# Mutating a minibinder against a four helix bundle protein

The target is a four helix bundle protein from Bacteroidota.

Target sequence: MTFEFSLKIIALSEELRAIHKYEMASQIFRSGTSIGANIMEAQNAESKADFIYKFKRSAKESDEFHYWLKLCEASDLHPNPSKEVHSELRSISLIISKIISSSKKG

Starting binder: MNVSPETKAELAAAVASGDDEKIKKIVARAFEENGFFEDDEDFEEDDEVANMTLEQLLDKHERSGLDFVLYALASYLLL

This is the structural model for those sequences.
């Protein structure tokens, strides 16, 4: 799996640490990198049900990460995340959501 | 969701050859045929990303790390 999205999240976390925003940096790092980590785990799922479970975990982390990004944007005390991070998150989140919803049909 | 043995063989061959474009087309077709992206979810209609097909989403962000999503979806179909 490419780590390009996760690398951008790590860079944002380091940027926050450089200006002493350690709590936000921790939340950004954990929730953001967990999105990709759960997708990577799904590649080795034991069953289709296990695959969907891992995607549901990724969806939860995606929602949490989105919340932290929105706080960064709303705060004058934090750097704004890049447009690329937002665009990639939206695409990943949509794919995850669509996969989860399609599993309820079959 | 299950795909035919013929589709599994086609997908497995594409994965083995590393033909990402072919993998993308097979995956998108398989999910569409099995009801993926049918009109049964509430997404905001003014969001251009929400109206994209799975193939279009995978194309849009090929360098951003969505290729692991493609390979995860391929592995799902091969289960």

All structures and binding outcomes here are computed predictions, not laboratory measurements.

## Helix 4 and its approach

Q: What does R63Q+Y76N do to the starting binder, the first incumbent?

A: The mutant is predicted to bind worse. In the incumbent, Arg63 of helix 3 only grazes target Glu4, while Tyr76 of helix 4 rests against target Lys48, Phe51 and Ile52. Losing that ring may matter, but the mutant has no reliable pose and the mutations are not separated.

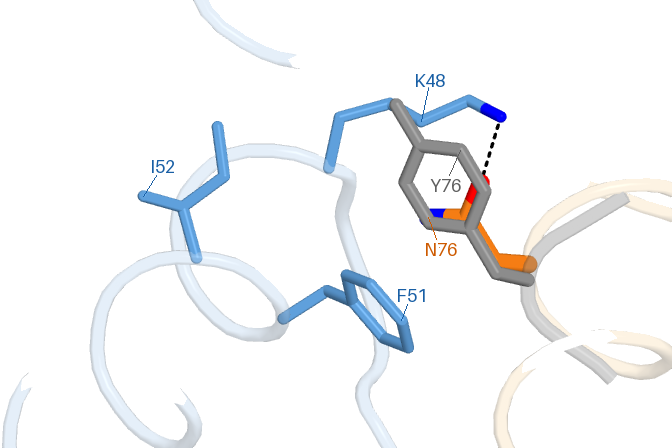
Y76N beside target Lys48, Phe51 and Ile52, with the old side chain gray, the new one orange and target residues blue. These views use one predicted model apiece and draw its polar contacts as dashes; some don't hold up in repeat predictions, and the text doesn't count them.

Q: How does D67S, in helix 4, fare?

A: Computed binding is essentially unchanged, and the incumbent stays. Binder Asp67 lies against target Thr2, whereas serine just brushes target Met1, so the acidic group seems dispensable.

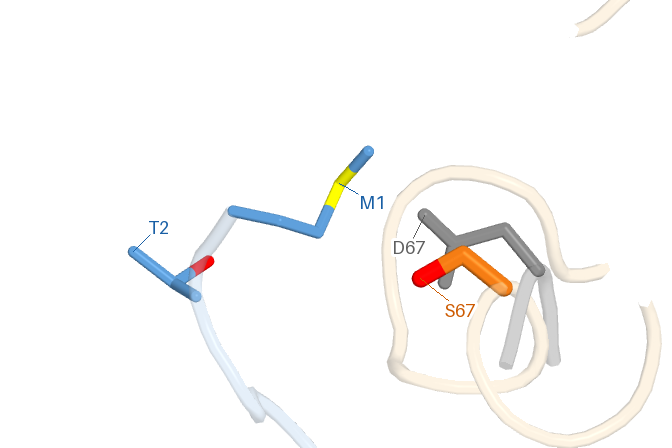
D67S near target Met1 and Thr2.

Q: What about L66N, in the loop before helix 4?

A: It is predicted to be severely damaging. Binder Leu66 makes a hydrophobic contact with target Ile92, and the mutant cannot be placed confidently. This incumbent may depend on nonpolar packing there, which asparagine supplies poorly.

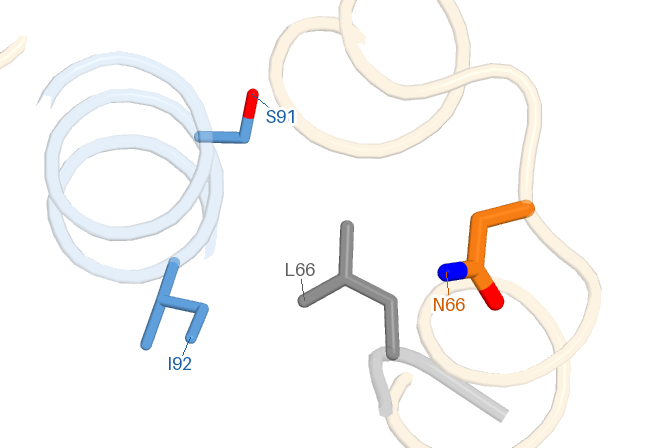
L66N laid onto the earlier design's pose, with target Ser91 and Ile92.

Q: What happens with Y76E?

A: Computed binding goes down sharply. The binder loses its ring against target Lys48, Phe51 and Ile52, and no dependable pose emerges. Although glutamate could in principle pair with the lysine, this patch appears to prefer a broad packing surface.

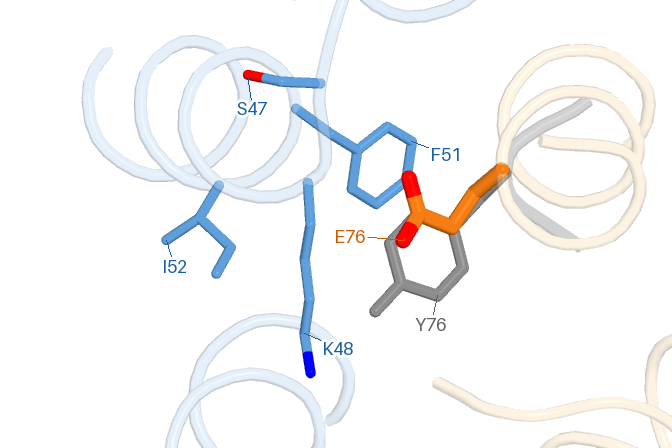
Y76E with target Ser47, Lys48, Phe51 and Ile52.

Q: How does K60L+A72G compare?

A: It underperforms in silico, with an uncertain pose. Binder Lys60, in helix 3, only skims target Ser87 and Ser91, while binder Ala72, in helix 4, nestles against target Phe51 and Phe55. Glycine removes that methyl group and can loosen a helix, though either mutation could be responsible.

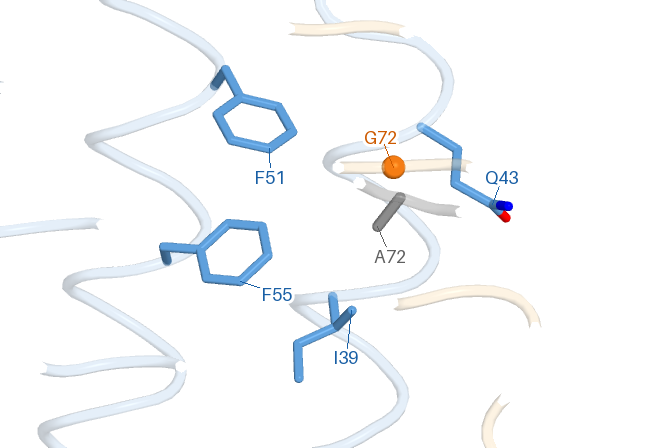
A72G among target Ile39, Gln43, Phe51 and Phe55.

## The long loop and the helical face

Q: What follows from F43A+L54H?

A: The pair is predicted to diminish binding. The incumbent's loop residue Phe43 covers target Leu94 and Ser97, and its Leu54, in helix 3, meets target Ile95. Both mutations reduce hydrophobic character, a plausible cause, but neither is isolated and the mutant's placement is unreliable.

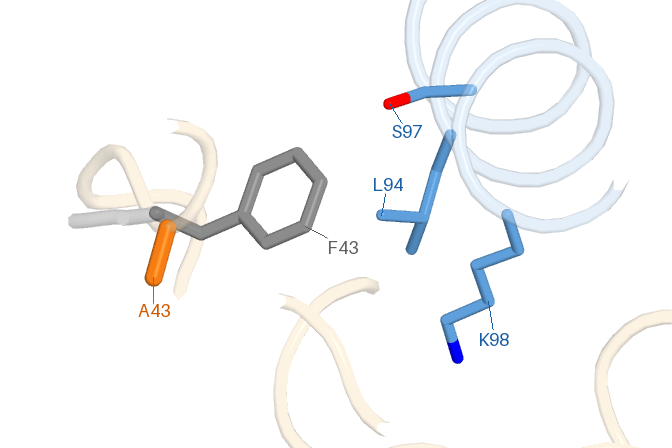
F43A beside target Leu94, Ser97 and Lys98.

Q: What is the effect of E41D?

A: It is predicted to be tolerated, without displacing the incumbent. Neither acid at this binder loop position keeps a lasting contact with the target, and the charge is preserved.

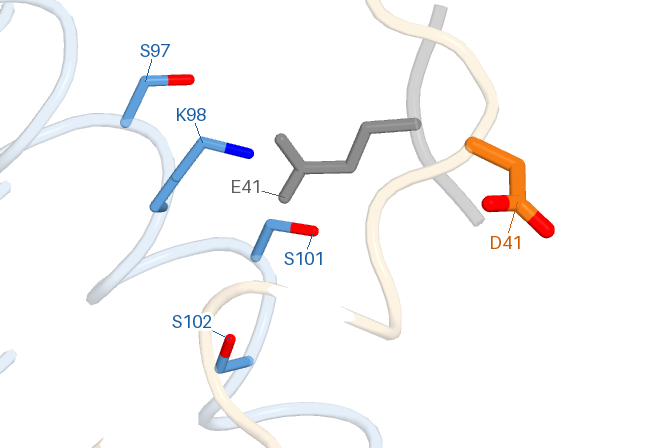
E41D with target Ser97, Lys98, Ser101 and Ser102.

Q: And E41D+F68W?

A: Computed binding holds level, so neither mutation is kept. Binder residue 41 remains unengaged. In helix 4, Trp68 retains Phe68's contacts with target Thr2 and Met40 and its backbone hydrogen bond to target Gln43, and also reaches target Phe3 and Gly36. The backbone bond between binder Ser64 and target Phe5 disappears, perhaps offsetting the larger ring's gains.

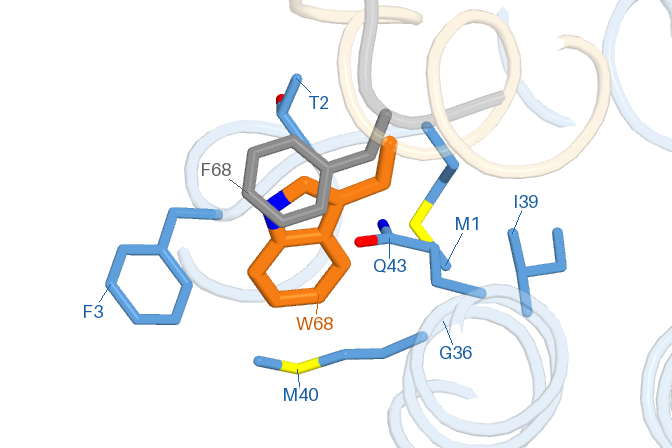
F68W among target residues including Thr2, Phe3, Gly36, Met40 and Gln43.

Q: How does H61L, in helix 3, fare?

A: It is predicted to bind better and becomes the incumbent. Binder His61 touches target Ser87, Glu88 and Ser91, hydrogen bonding to the last. Leucine gives up that bond and settles against target Ser91, Ile92 and Ile95, a more hydrophobic surface that probably suits it. Binder Leu66 shifts from target Ile92 to Phe5, and binder Ser64 gains a hydrogen bond to target Glu88.

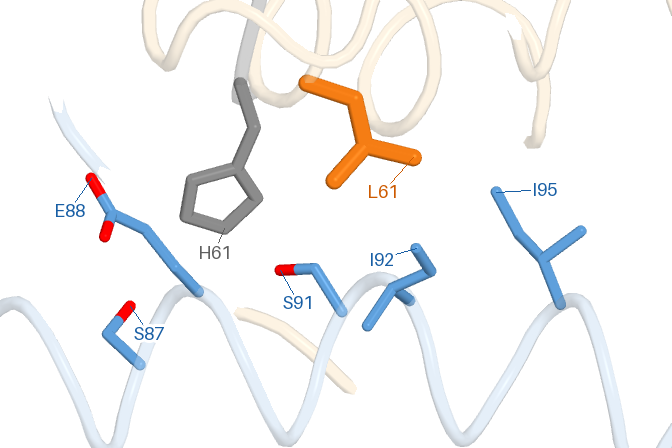
H61L with target Ser87, Glu88, Ser91, Ile92 and Ile95.

Q: What does D40E do in the long loop?

A: Predicted binding scarcely moves, and the incumbent stands. Binder Asp40 both leans on target Lys98 and forms a salt bridge with it. Glutamate retains only the bridge, which seems sufficient.

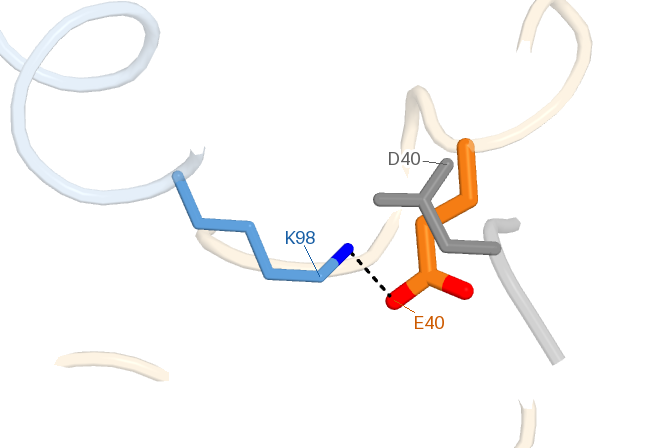
D40E beside target Lys98.

Q: What comes of S75Q, in helix 4?

A: It roughly ties in silico and is not carried forward. Like serine, the binder's glutamine lies against target Gln43, and it adds a hydrogen bond to the backbone of target Ala45. Binder Leu66, Tyr71 and Leu79 gain contacts, while binder Leu73 loses target Phe55. Added contacts need not improve the prediction.

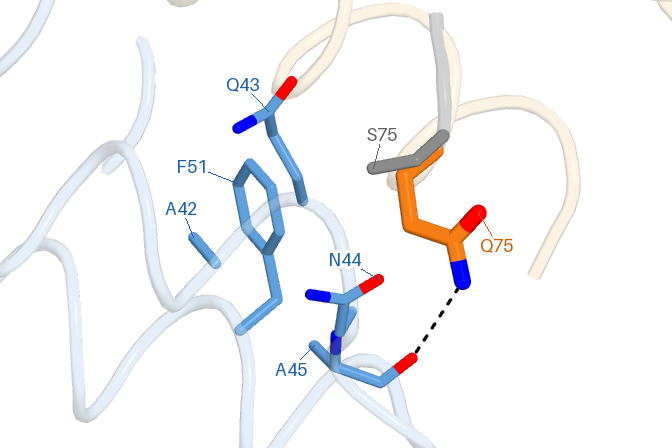
S75Q with target Ala42, Gln43, Asn44, Ala45 and Phe51.

Q: How does the loop mutation F37V compare?

A: Computed binding goes down. Binder Phe37 lies along target Lys98, which valine hardly reaches. Lysine's long carbon chain offers a packing surface, and a new contact between binder Leu58 and target Ile95 apparently cannot make up for leaving it.

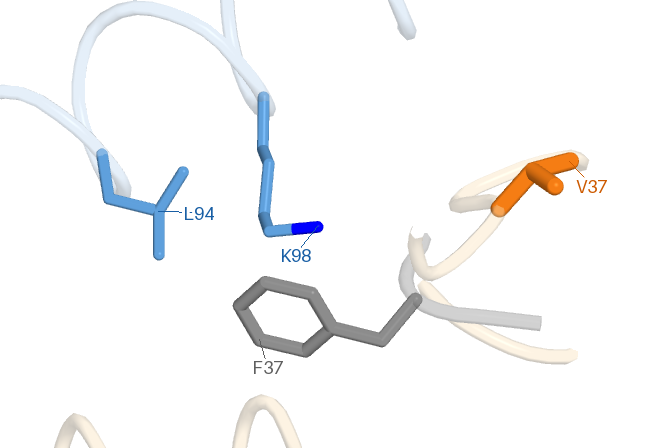
F37V near target Leu94 and Lys98.

Q: What about L57Q, in helix 3?

A: The mutant is predicted to bind far worse and has no trustworthy pose. Binder Leu57 fits against target Ser91, Leu94 and Ile95. A polar amide in that largely hydrophobic site would probably shed water without finding enough hydrogen bond partners.

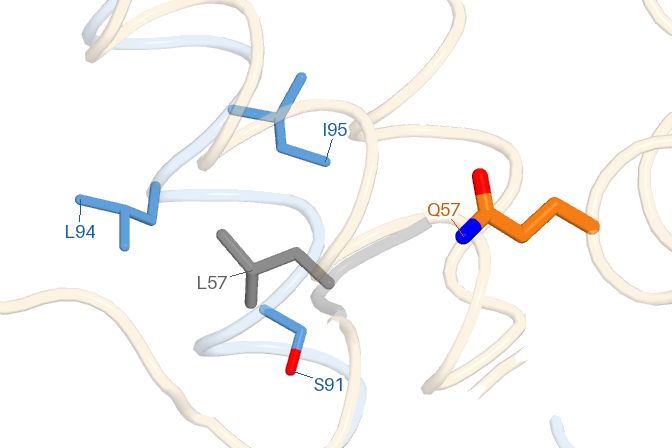
L57Q laid onto the earlier design's pose, with target Ser91, Leu94 and Ile95.

Q: What happens with L54R+L79E?

A: It underperforms heavily in silico, leaving the pose unresolved. Binder Leu54 contacts target Ile95, and the binder's terminal Leu79 contacts target Ser47 and Lys48. Charged groups are costly to bury at such packing sites, although each mutation's share is unknown.

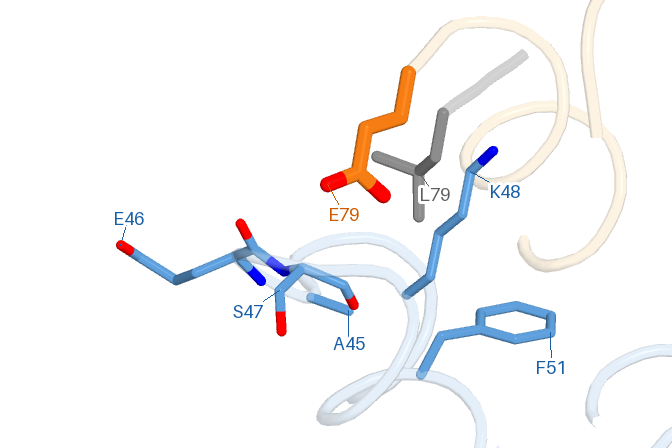
L79E with target Ala45, Glu46, Ser47, Lys48 and Phe51.

## The flanking loops and helix 4

Q: What does F36Y+D67S do?

A: The pair is predicted to be advantageous and joins H61L in the incumbent. Binder loop residue Phe36 touches target Lys98 and Ile99. Tyrosine instead meets target Ile99 and Ser102, hydrogen bonding to the serine through its backbone. Binder residue 67 has no persistent contact before or after, while binder Phe68 gains a backbone bond to target Gln43. The earlier neutrality of D67S points toward F36Y, but neither is tested alone on this background.

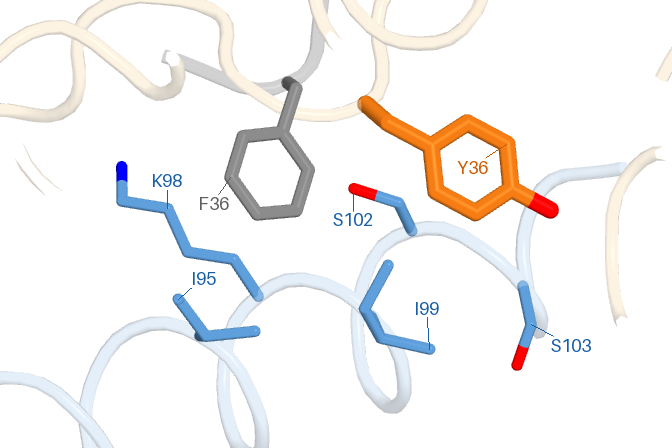
F36Y among target Ile95, Lys98, Ile99, Ser102 and Ser103.

Q: How does L66N fare on this incumbent?

A: It is predicted to boost binding greatly and is kept. Binder Leu66 by now rests on target Phe5. Asparagine preserves that contact, hydrogen bonds to target Glu88 and the backbone of target Glu4 and Phe5, and bonds through its own backbone to target Thr2. Binder Ser64 gives up its bonds to target Phe5 and Glu88. The reversal from the earlier L66N mutant may arise because binder Leu61 now covers target Ile92, freeing position 66 for polar work, though F36Y and D67S could also contribute.

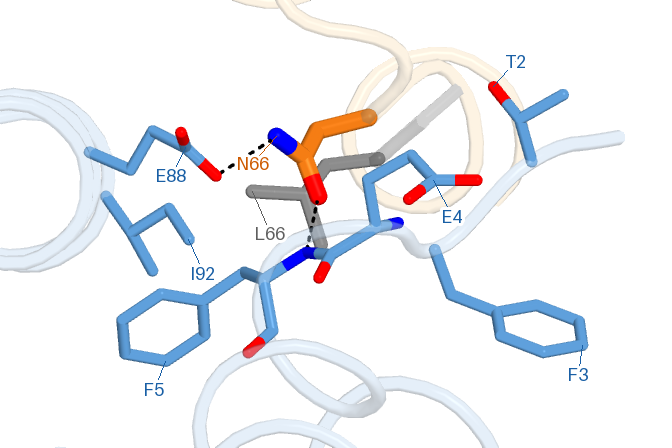
L66N with target Thr2, Phe3, Glu4, Phe5, Glu88 and Ile92.

Q: What is the effect of F68V+Y76R, both in helix 4?

A: Computed binding falls steeply, with no convincing pose. Binder Phe68 spans target Met1, Thr2, Phe3, Gly36, Ile39, Met40 and Ile92, while binder Tyr76 lies against target Lys48 and Phe51. Valine probably underfills the first site, and arginine brings positive charge near a lysine at the second. Either or both could explain the loss.

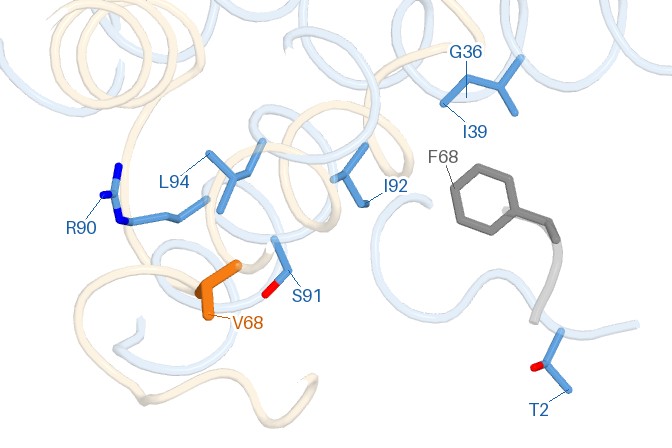
F68V laid onto the earlier design's pose, with target residues including Thr2, Gly36, Ile39 and Ile92.

## The whole interface

The best design carries F36Y+H61L+L66N+D67S. Its interface is confidently modelled, and it is predicted to bind far better than the start.

Final binder: MNVSPETKAELAAAVASGDDEKIKKIVARAFEENGYFEDDEDFEEDDEVANMTLEQLLDKLERSGNSFVLYALASYLLL

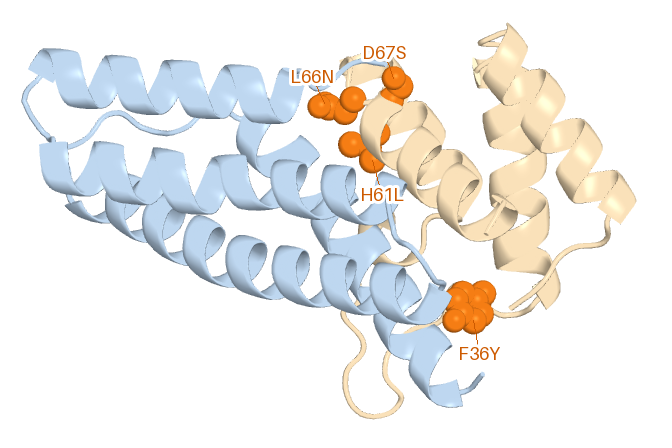
The final complex, with the target pale blue, the binder pale orange and side chains that differ from the start as orange spheres.

The predictions favor a hydrophobic center, with binder Leu57 and Leu61 covering target Ser91, Ile92, Leu94 and Ile95. They also favor aromatic rings at binder position 37, against target Lys98, and 76, against target Lys48 and Phe51. Support for binder Tyr36, Phe43, Leu54, Ala72, Leu79 and a large ring at 68 comes only from paired mutations.

Near the target's N-terminus, the predictions favor a hydrogen bonding asparagine at binder position 66, a benefit seen only with Tyr36, Leu61 and Ser67 present. Binder positions 40, 41, 67 and 75 tolerate the polar swaps tried. The changes to avoid, by these predictions, are a polar side chain at 57, a small one at 37, a charged one at 76, and removing Leu66 while it provides the binder's packing against target Ile92.